The target was the phage tail tube protein from Micromonospora.

Target sequence: MSAVHGKHTVVTVATKDISAHCKTSSYEGSADVHDTTGYGKKAKTKSGGLLDGKFTCGGTYDSSETTGPRAAIKPLLGETVAVVRKPEGTGAGKPQDKFDAVVSKYVETNPVDDIVSWSAEFEISDEVDDTPQA

Starting antibody Fv, numbered sequentially along each chain: VH: EVKLDETGGGLVQPGRPMKLSCVASGFTFSEAYMNWVRQSPEKGLEWVAQIRSKHENYETYYSDSVKGRFTISRDDSKSSVYLQMNNLRVEDMGIYYCTGIRTYPQYWGQGTSVTVSS VL: DVVMTQTPLSLPVSLGDQASISCRSSQSLKDLVGENLLRWYLQKPGQSPKVLIYKASNRDSGVPDRFSGSGSGTDFTLKISRVEAEDLGVYFCSQVLQLPETFGGGTKLEIK

Backbone model:
């Protein structure tokens, strides 16, 4: 399991670019004794214990913003959405992960200051398409 | 230059009301969270109330010690925040500071003194 | 409410000394992205508090580099590498992770 989020990372949820508000992100996956799928989980495995892929994204936003993770993600709780992650930014041939996931959790702080920290969890529901960018 | 100028303090008897005002300049007031913080020798610094921006529907928050007695409000057209203090108690005595934050840094006024004495 | 405990209450120094002030919180001050939402203030005699350090270690604009903040989670330290006369006053820490904002009891930095 590893978590990587560089300053070049692009994250899009339901076609909305939330990269400016993402400071952390991670994939989480597991292997079990029935099927070894490696680091990431594939959505269409043949064993019931193999579909536990999770993507987590979090960061901050300014409370005065009308666009951002509260507007883009919070209303999607419980829904399956398209996620695109470009860990090295936009560019032909650069890596890209595309997948469908259920928005399973959204959390915000209620801070003293006007900068809100947030986090969202996505349960990956289908195979991750890691074809590089065109 | 950011300025926060508090007025309205003074001497008041227990059980009586008082209204504090704070006029702000030098930052985008309508997007800022505004607070009152008080200071006394016995309790030190104590947050009293917050009012949030228009984007958050001017949501208000109060310390437990003042809930039901104090009301924070704002008028963005006058860049002003207010604290209506009802049923004042001796323990409410202190210097009341107006504070604001719009991202960083946080700004403080010079304070207005509230003395509660019979 | 998050309880902030500050030590020492009084810190007598000679000019030019290093000073160190401790602040502890009753719970972690890390937000959801791991930032420590702790501030340090200086209140000089007859003045309102002024921010010195935000997010535990970031100096506010105009604050001399002899001031440094460190720590994480529940334990935080403010250090002054060479105390000057204008540094005298009362130092406060506060947490801004959640309402209500809560403050330490203060540390008076004074001449021996």
């Amino acid at each position: 399991m590893s978590a990587v989020h560089g300053k070049h990372t692009v994250v899009t949820v339901a076609t909305k670019d939330i990269s400016a508000h993402c400071k952390t992100s991670s994939y989480e996956g597991s292997a079990d004794v029935h099927d070894t799928t490696g680091y990431g989980k594939k959505a269409k495995t043949k064993s019931g214990g193999l579909l536990d892929g999770k993507f987590t994204c979090g960061g901050t936003y300014d409370s005065s913003e009308t666009t951002g993770p509260r507007a883009a993600i919070k209303p999607l709780l419980g829904e399956t959405v398209a996620v695109v992650r470009k860990p090295e930014g936009t560019g032909a041939g650069k890596p890209q992960d595309k997948f469908d996931a259920v928005v399973s959790k959204y959390v915000e702080t209620n801070p003293v200051d006007d900068i809100v920290s947030w986090s969202a969890e996505f349960e990956i529901s289908d195979e991750v398409d890691d074809t590089p960018q065109a | 230059e950011v300025k926060l100028d508090e007025t309205g303090g003074g001497l008041v008897q227990p059980g009586r009301p008082m209204k504090l005002s704070c006029v702000a300049s030098g930052f985008t007031f309508s997007e800022a969270y505004m607070n009152w913080v008080r200071q006394s020798p016995e309790k030190g610094l104590e947050w009293v109330a917050q009012i949030r921006s228009k984007h958050e529907n001017y949501e208000t928050y109060y310390s437990d010690s003042v809930k039901g007695r104090f009301t924070i409000s704002r008028d963005d057209s006058k860049s002003s925040v207010y604290l209506q203090m009802n049923n004042l108690r001796v323990e409410d005595m202190g210097i009341y500071y107006c504070t604001g934050i719009r991202t960083y840094p946080q700004y403080w006024g010079q304070g207005t003194s509230v003395t509660v004495s019979s | 409410d998050v309880v902030m405990t500050q030590t020492p209450l009084s810190l007598p120094v000679s000019l030019g000394d290093q000073a160190s002030i401790s602040c502890r919180s009753s719970q972690s001050l890390k937000d959801l992205v791991g930032e420590n939402l702790l501030r340090w203030y200086l209140q000089k005699p007859g003045q309102s508090p002024k921010v010195l350090i935000y997010k535990a270690s970031n100096r506010d604009s105009g604050v001399p580099d002899r001031f440094s903040g460190s720590g994480s989670g529940t334990d935080f330290t403010l250090k002054i590498s060479r105390v000057e006369a204008e540094d005298l006053g009362v130092y406060f820490c506060s947490q801004v992770l959640q309402l209500p904002e809560t403050f330490g009891g203060g540390t008076k930095l004074e001449i021996k």

All structures, and the effects of every sequence change, were computed rather than measured.

The first trial put glutamate in place of VL Asp31, which rested against target Ser117, and phenylalanine in place of VL Leu97, which grazed target Asn110 through Val112. The variant showed a predicted loss in affinity. It had no reliable pose to explain why, and the starting design remained the current lead.

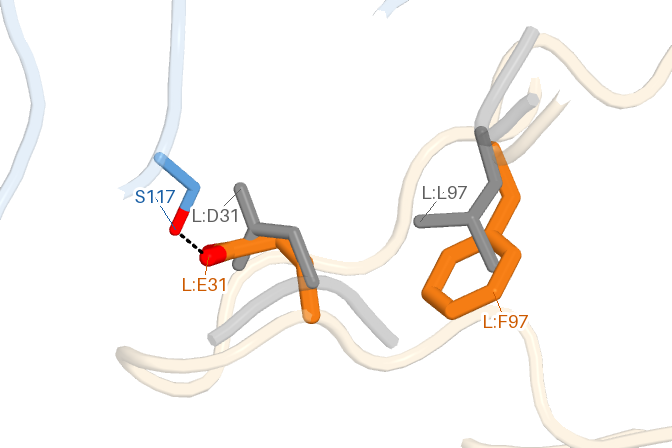
Glutamate at VL 31 and phenylalanine at VL 97 near target Ser117, with old side chains gray, new ones orange and target residues blue. In every panel, a dashed line is a polar contact in that particular model; some don't hold up in repeat predictions, and the text doesn't count them.

The second trial put tryptophan in place of VL Val96, which lay against target Val112 and Asp113 and shared a backbone hydrogen bond with Val112. What followed for modelled binding was severe impairment. No dependable pose emerged, but a broad, rigid indole may not have fitted there.

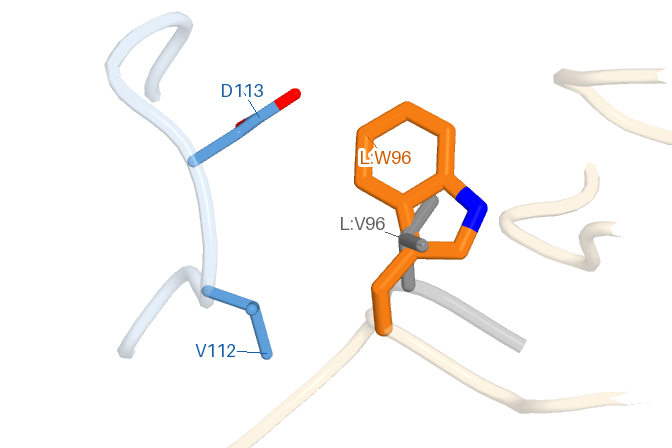
Tryptophan in place of VL Val96, with target Val112 and Asp113.

Next came leucine in place of VH Gln50, which hydrogen-bonded to the backbone of target Val112, and isoleucine in place of VL Val33, which sat against target Gly59. Swapped into the current lead, the pair greatly impaired predicted binding and left the pose uncertain. Leucine cannot make glutamine's hydrogen bond, though either substitution could have been responsible.

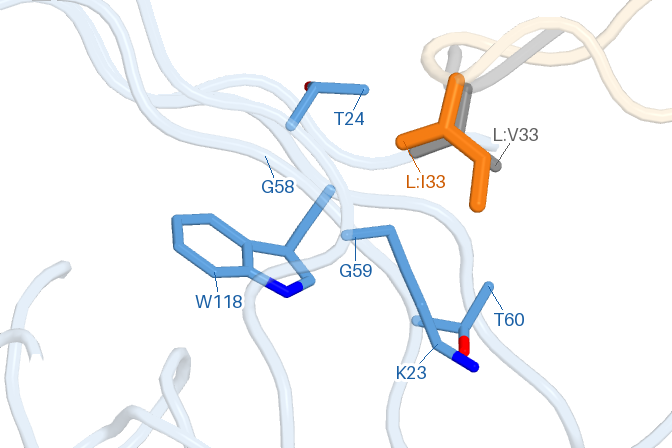
Isoleucine in place of VL Val33, with target residues including Gly58, Gly59 and Thr60.

The fourth trial combined threonine in place of VH Glu31, which touched target Ser64, with proline in place of the peripheral VL Leu97. The computed interface became weaker. Without a trustworthy pose the cause stayed unclear, and the starting design was kept.

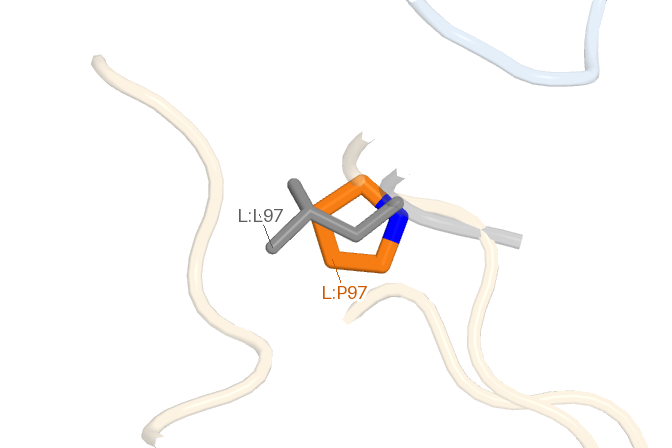
Proline in place of VL Leu97, with no target residue close enough to draw.

In CDR-H3, the fifth trial put valine in place of VH Ile101, which leaned on target Asp113, and arginine in place of VH Thr103, which touched target Ile115 and hydrogen-bonded through its backbone to Asp114. This variant showed a predicted gain in affinity and became the current lead. Val101 kept its contact, Arg103 kept the backbone bond and added a salt bridge to target Asp62, and VH Tyr104 settled against target Ile115. A long, positive side chain plausibly suited this acidic patch, although valine's share was not separated out.

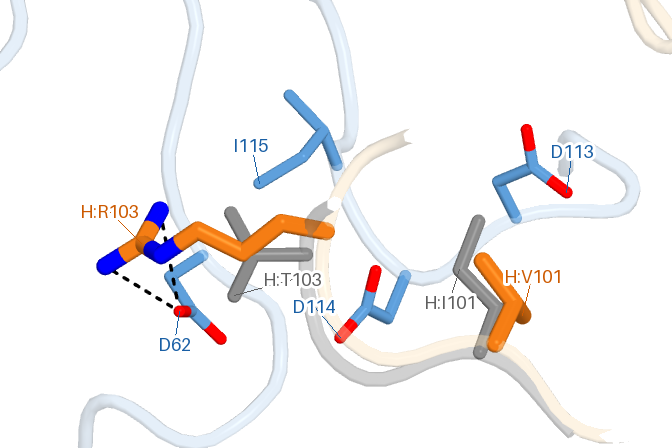
Valine at VH 101 and arginine at VH 103, with target Asp62, Asp113, Asp114 and Ile115.

The sixth trial put leucine in place of VH Asn35, which had no consistent target contact, and arginine in place of VL Val96, beside target Val112 and Asp113. The result was enhanced binding in the prediction, and both substitutions were carried forward. Arg96 preserved valine's contacts and added a salt bridge to target Asp113, while VH Leu35 only brushed target Val112 and VH Tyr33 gained packing there. Arginine's flexible stem could apparently pack while delivering a charge, though leucine may also have contributed.

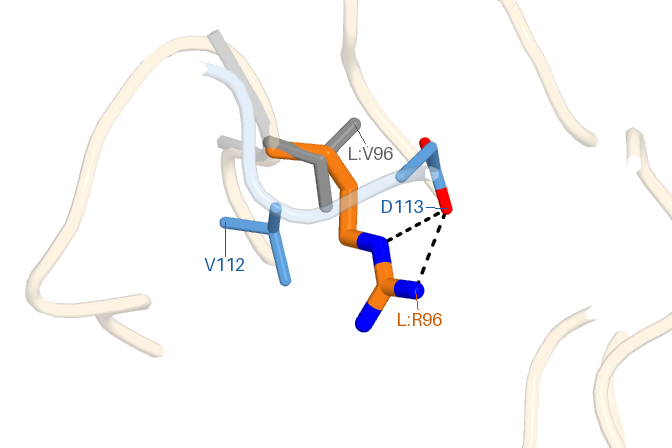
Arginine in place of VL Val96, with target Val112 and Asp113.

Then came aspartate in place of VH Glu56, which paired with target Arg70, and alanine in place of VL Arg96, the partner of target Asp113. Together they sharply impaired modelled binding. Asp56 held its salt bridge and Ala96 still engaged target Val112, but position 96 lost its contacts with Asp113, and VH Tyr33 slipped off Val112. Alanine was the likelier cause, though it was not tested alone.

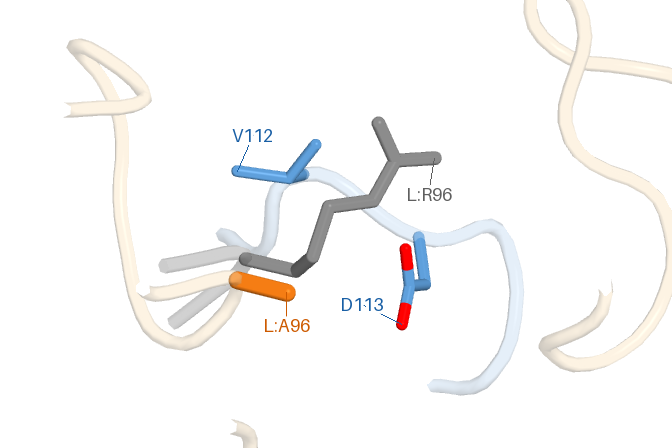
Alanine in place of VL Arg96, with target Val112 and Asp113.

The eighth trial put asparagine in place of VH Tyr33, which hydrogen-bonded to target Ser63 and lay along Val112 through Asp114, and proline in place of VH Arg103, which bound target Asp62 and Asp114. The predicted interface became much weaker, with no settled pose. Asparagine has less reach than tyrosine, and proline lacks both a charge and a backbone NH, so either could have mattered.

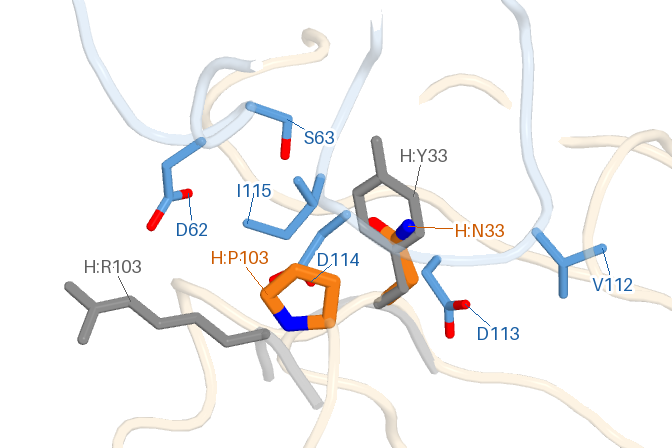
Asparagine at VH 33 and proline at VH 103, overlaid on the earlier pose with target Asp62, Ser63 and Val112 through Ile115.

The ninth trial paired proline in place of VH Glu31, by then just skimming target Asp114, with lysine in place of VL Arg39, which formed a salt bridge with target Asp113. Predicted affinity was essentially unchanged, and the current lead stayed. Lys39 kept the bridge and Pro31 remained marginal, suggesting that either positive side chain could serve at VL 39. VH Tyr33 again lost its packing against target Val112, so that contact alone did not seem decisive.

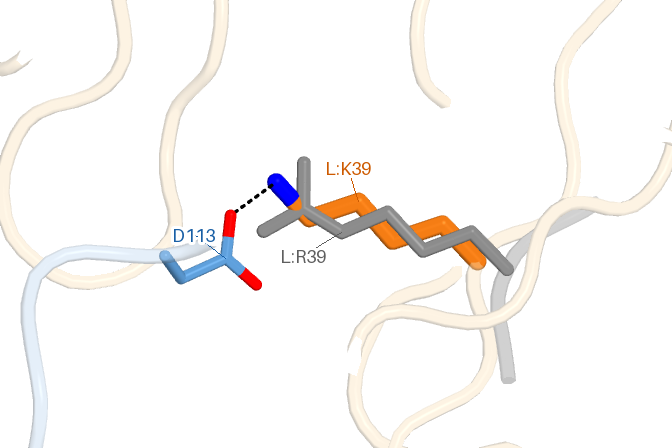
Lysine in place of VL Arg39, with target Asp113.

The tenth trial made one substitution, glutamine in place of VL Arg96, which both packed and paired with target Asp113. Modelled binding was impaired. Gln96 retained the packing and the backbone bond to target Val112, but not the salt bridge. Elsewhere, VH Arg102 lost a hydrogen bond to target Ser64, and VL Lys55 approached the like-charged target Lys23. This isolated arginine's value at VL 96 and pointed to its charge as the likely reason.

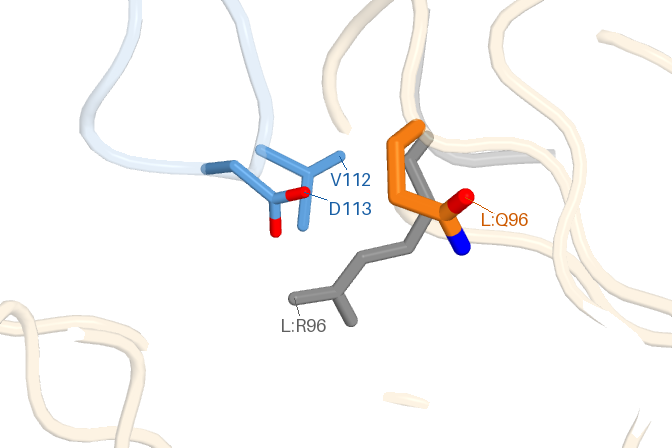
Glutamine in place of VL Arg96, with target Val112 and Asp113.

Next, threonine in place of VH Arg103 accompanied alanine in place of VL Arg96, at the positions bridging to target Asp62 and Asp113 respectively. In the current lead, these substitutions greatly impaired predicted binding. No credible pose remained, consistent with removing positive charge from both sites at once.

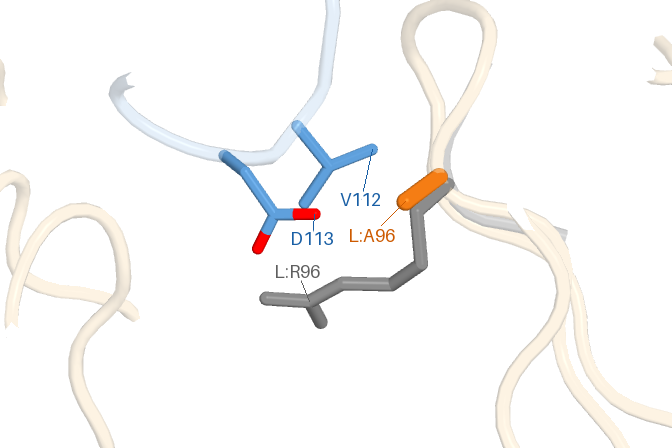
Alanine in place of VL Arg96, overlaid on the earlier pose with target Val112 and Asp113.

The twelfth trial put serine in place of VH Val101, against target Asp113, and phenylalanine in place of VL Leu32. That leucine nestled among target Val107, Glu108, Thr109, Ser117 and Trp118, with a backbone hydrogen bond to Ser117. The computed interface became far weaker and its pose was unresolved. Lost packing at VH 101 or an ill-fitting ring at VL 32 could have accounted for it.

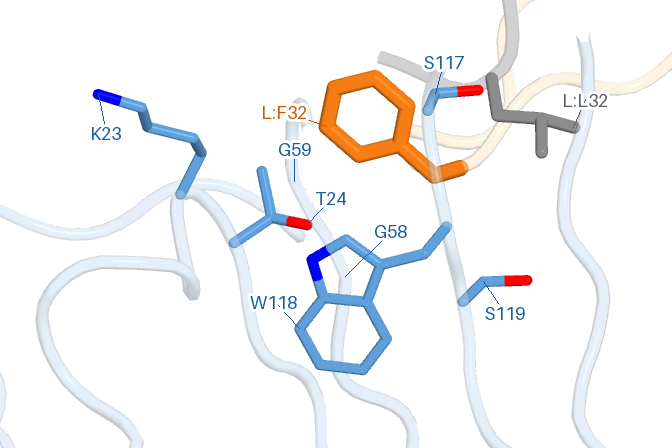
Phenylalanine in place of VL Leu32, with target residues including Ser117, Trp118 and Ser119.

The thirteenth trial put leucine in place of VH Arg102, which bound target Asp62, Asp114 and Ser64, and aspartate in place of VH Arg103, which also paired with Asp62. The variant showed a large predicted loss in affinity. Leu102 scarcely reached target Asp114, and Asp103 kept its backbone bond but set a negative charge beside target Asp62. New contacts elsewhere, including a salt bridge from VL Glu35 to target Lys23, apparently could not offset trading attraction for repulsion.

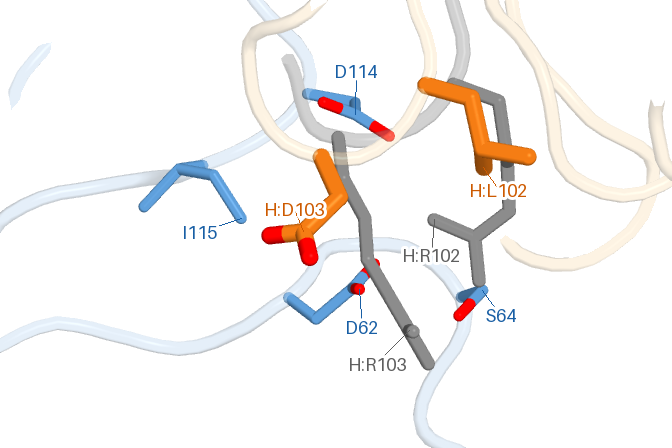
Leucine at VH 102 and aspartate at VH 103, with target Asp62, Ser64, Asp114 and Ile115.

Another trial put tyrosine in place of both VH Arg102, at the acidic patch, and VL Leu32, on the target strands. Heavy impairment of modelled binding followed. Tyr102 made no salt bridges and only grazed target Asp114. Tyr32 reached target Ser119 but gave up Thr109 and Ser117, including the backbone bond. Both sites lost contacts, so neither could be singled out.

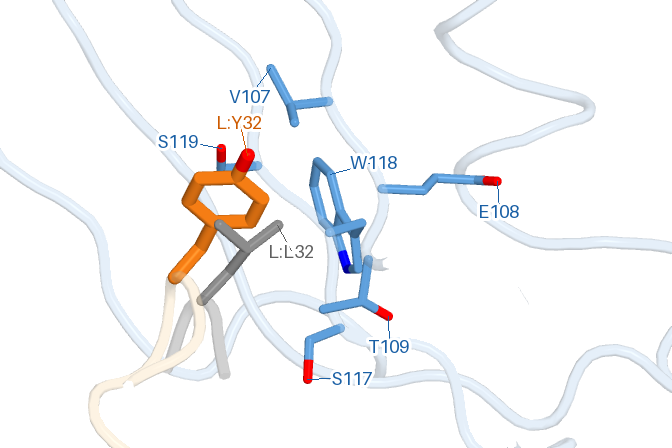
Tyrosine in place of VL Leu32, with target Val107 through Thr109 and Ser117 through Ser119.

The fifteenth trial put arginine in place of VH Tyr33, which bonded to target Ser63 and lay along Val112 through Asp114. The substitution boosted predicted binding and was kept. Arg33 retained the Ser63 bond and the packing on Asp113 and Asp114, and added hydrogen bonds to the backbone of target Pro111, Val112 and Asp113. Its guanidinium, rich in hydrogen-bond donors, probably suited that loop's carbonyls. Contacts around target Ser64 rearranged, and VH Arg102 gained a salt bridge to target Glu65.

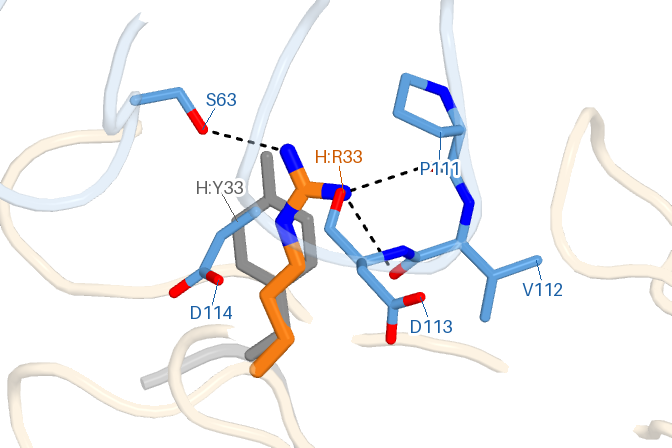
Arginine in place of VH Tyr33, with target Ser63 and Pro111 through Asp114.

That design was the best overall, with a confidently modelled interface and far better predicted binding than the start. It carried VH Arg33, Leu35, Val101 and Arg103, and VL Arg96.

Final sequence: VH: EVKLDETGGGLVQPGRPMKLSCVASGFTFSEARMLWVRQSPEKGLEWVAQIRSKHENYETYYSDSVKGRFTISRDDSKSSVYLQMNNLRVEDMGIYYCTGVRRYPQYWGQGTSVTVSS VL: DVVMTQTPLSLPVSLGDQASISCRSSQSLKDLVGENLLRWYLQKPGQSPKVLIYKASNRDSGVPDRFSGSGSGTDFTLKISRVEAEDLGVYFCSQRLQLPETFGGGTKLEIK

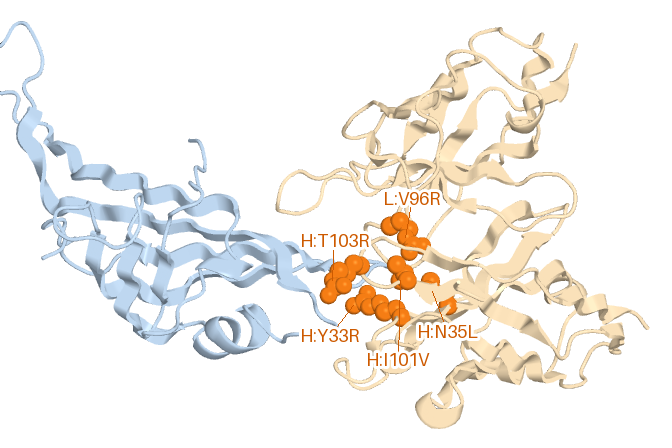
The final complex, with the target pale blue, the binder pale orange and the substituted side chains as orange spheres.

For this target, the predictions favored long, positive side chains facing its acidic loops: arginines at VH 102 and 103 for target Asp62, Glu65 and Asp114, and arginine at VL 96 with arginine or lysine at VL 39 for target Asp113. They also favored hydrogen-bond donors along the backbone of target Pro111 through Asp113, supplied by VH Arg33, Gln50 and Arg52. Aliphatic packing from VL Leu32 on the target strands and VH Val101 against target Asp113 completed the core, though neither was tested alone. The predictions argued against tryptophan or glutamine at VL 96 and, on evidence from paired substitutions only, against alanine there, aromatic rings at VL 32, loss of the VH Gln50 amide, and neutral or acidic residues at VH 102 and 103.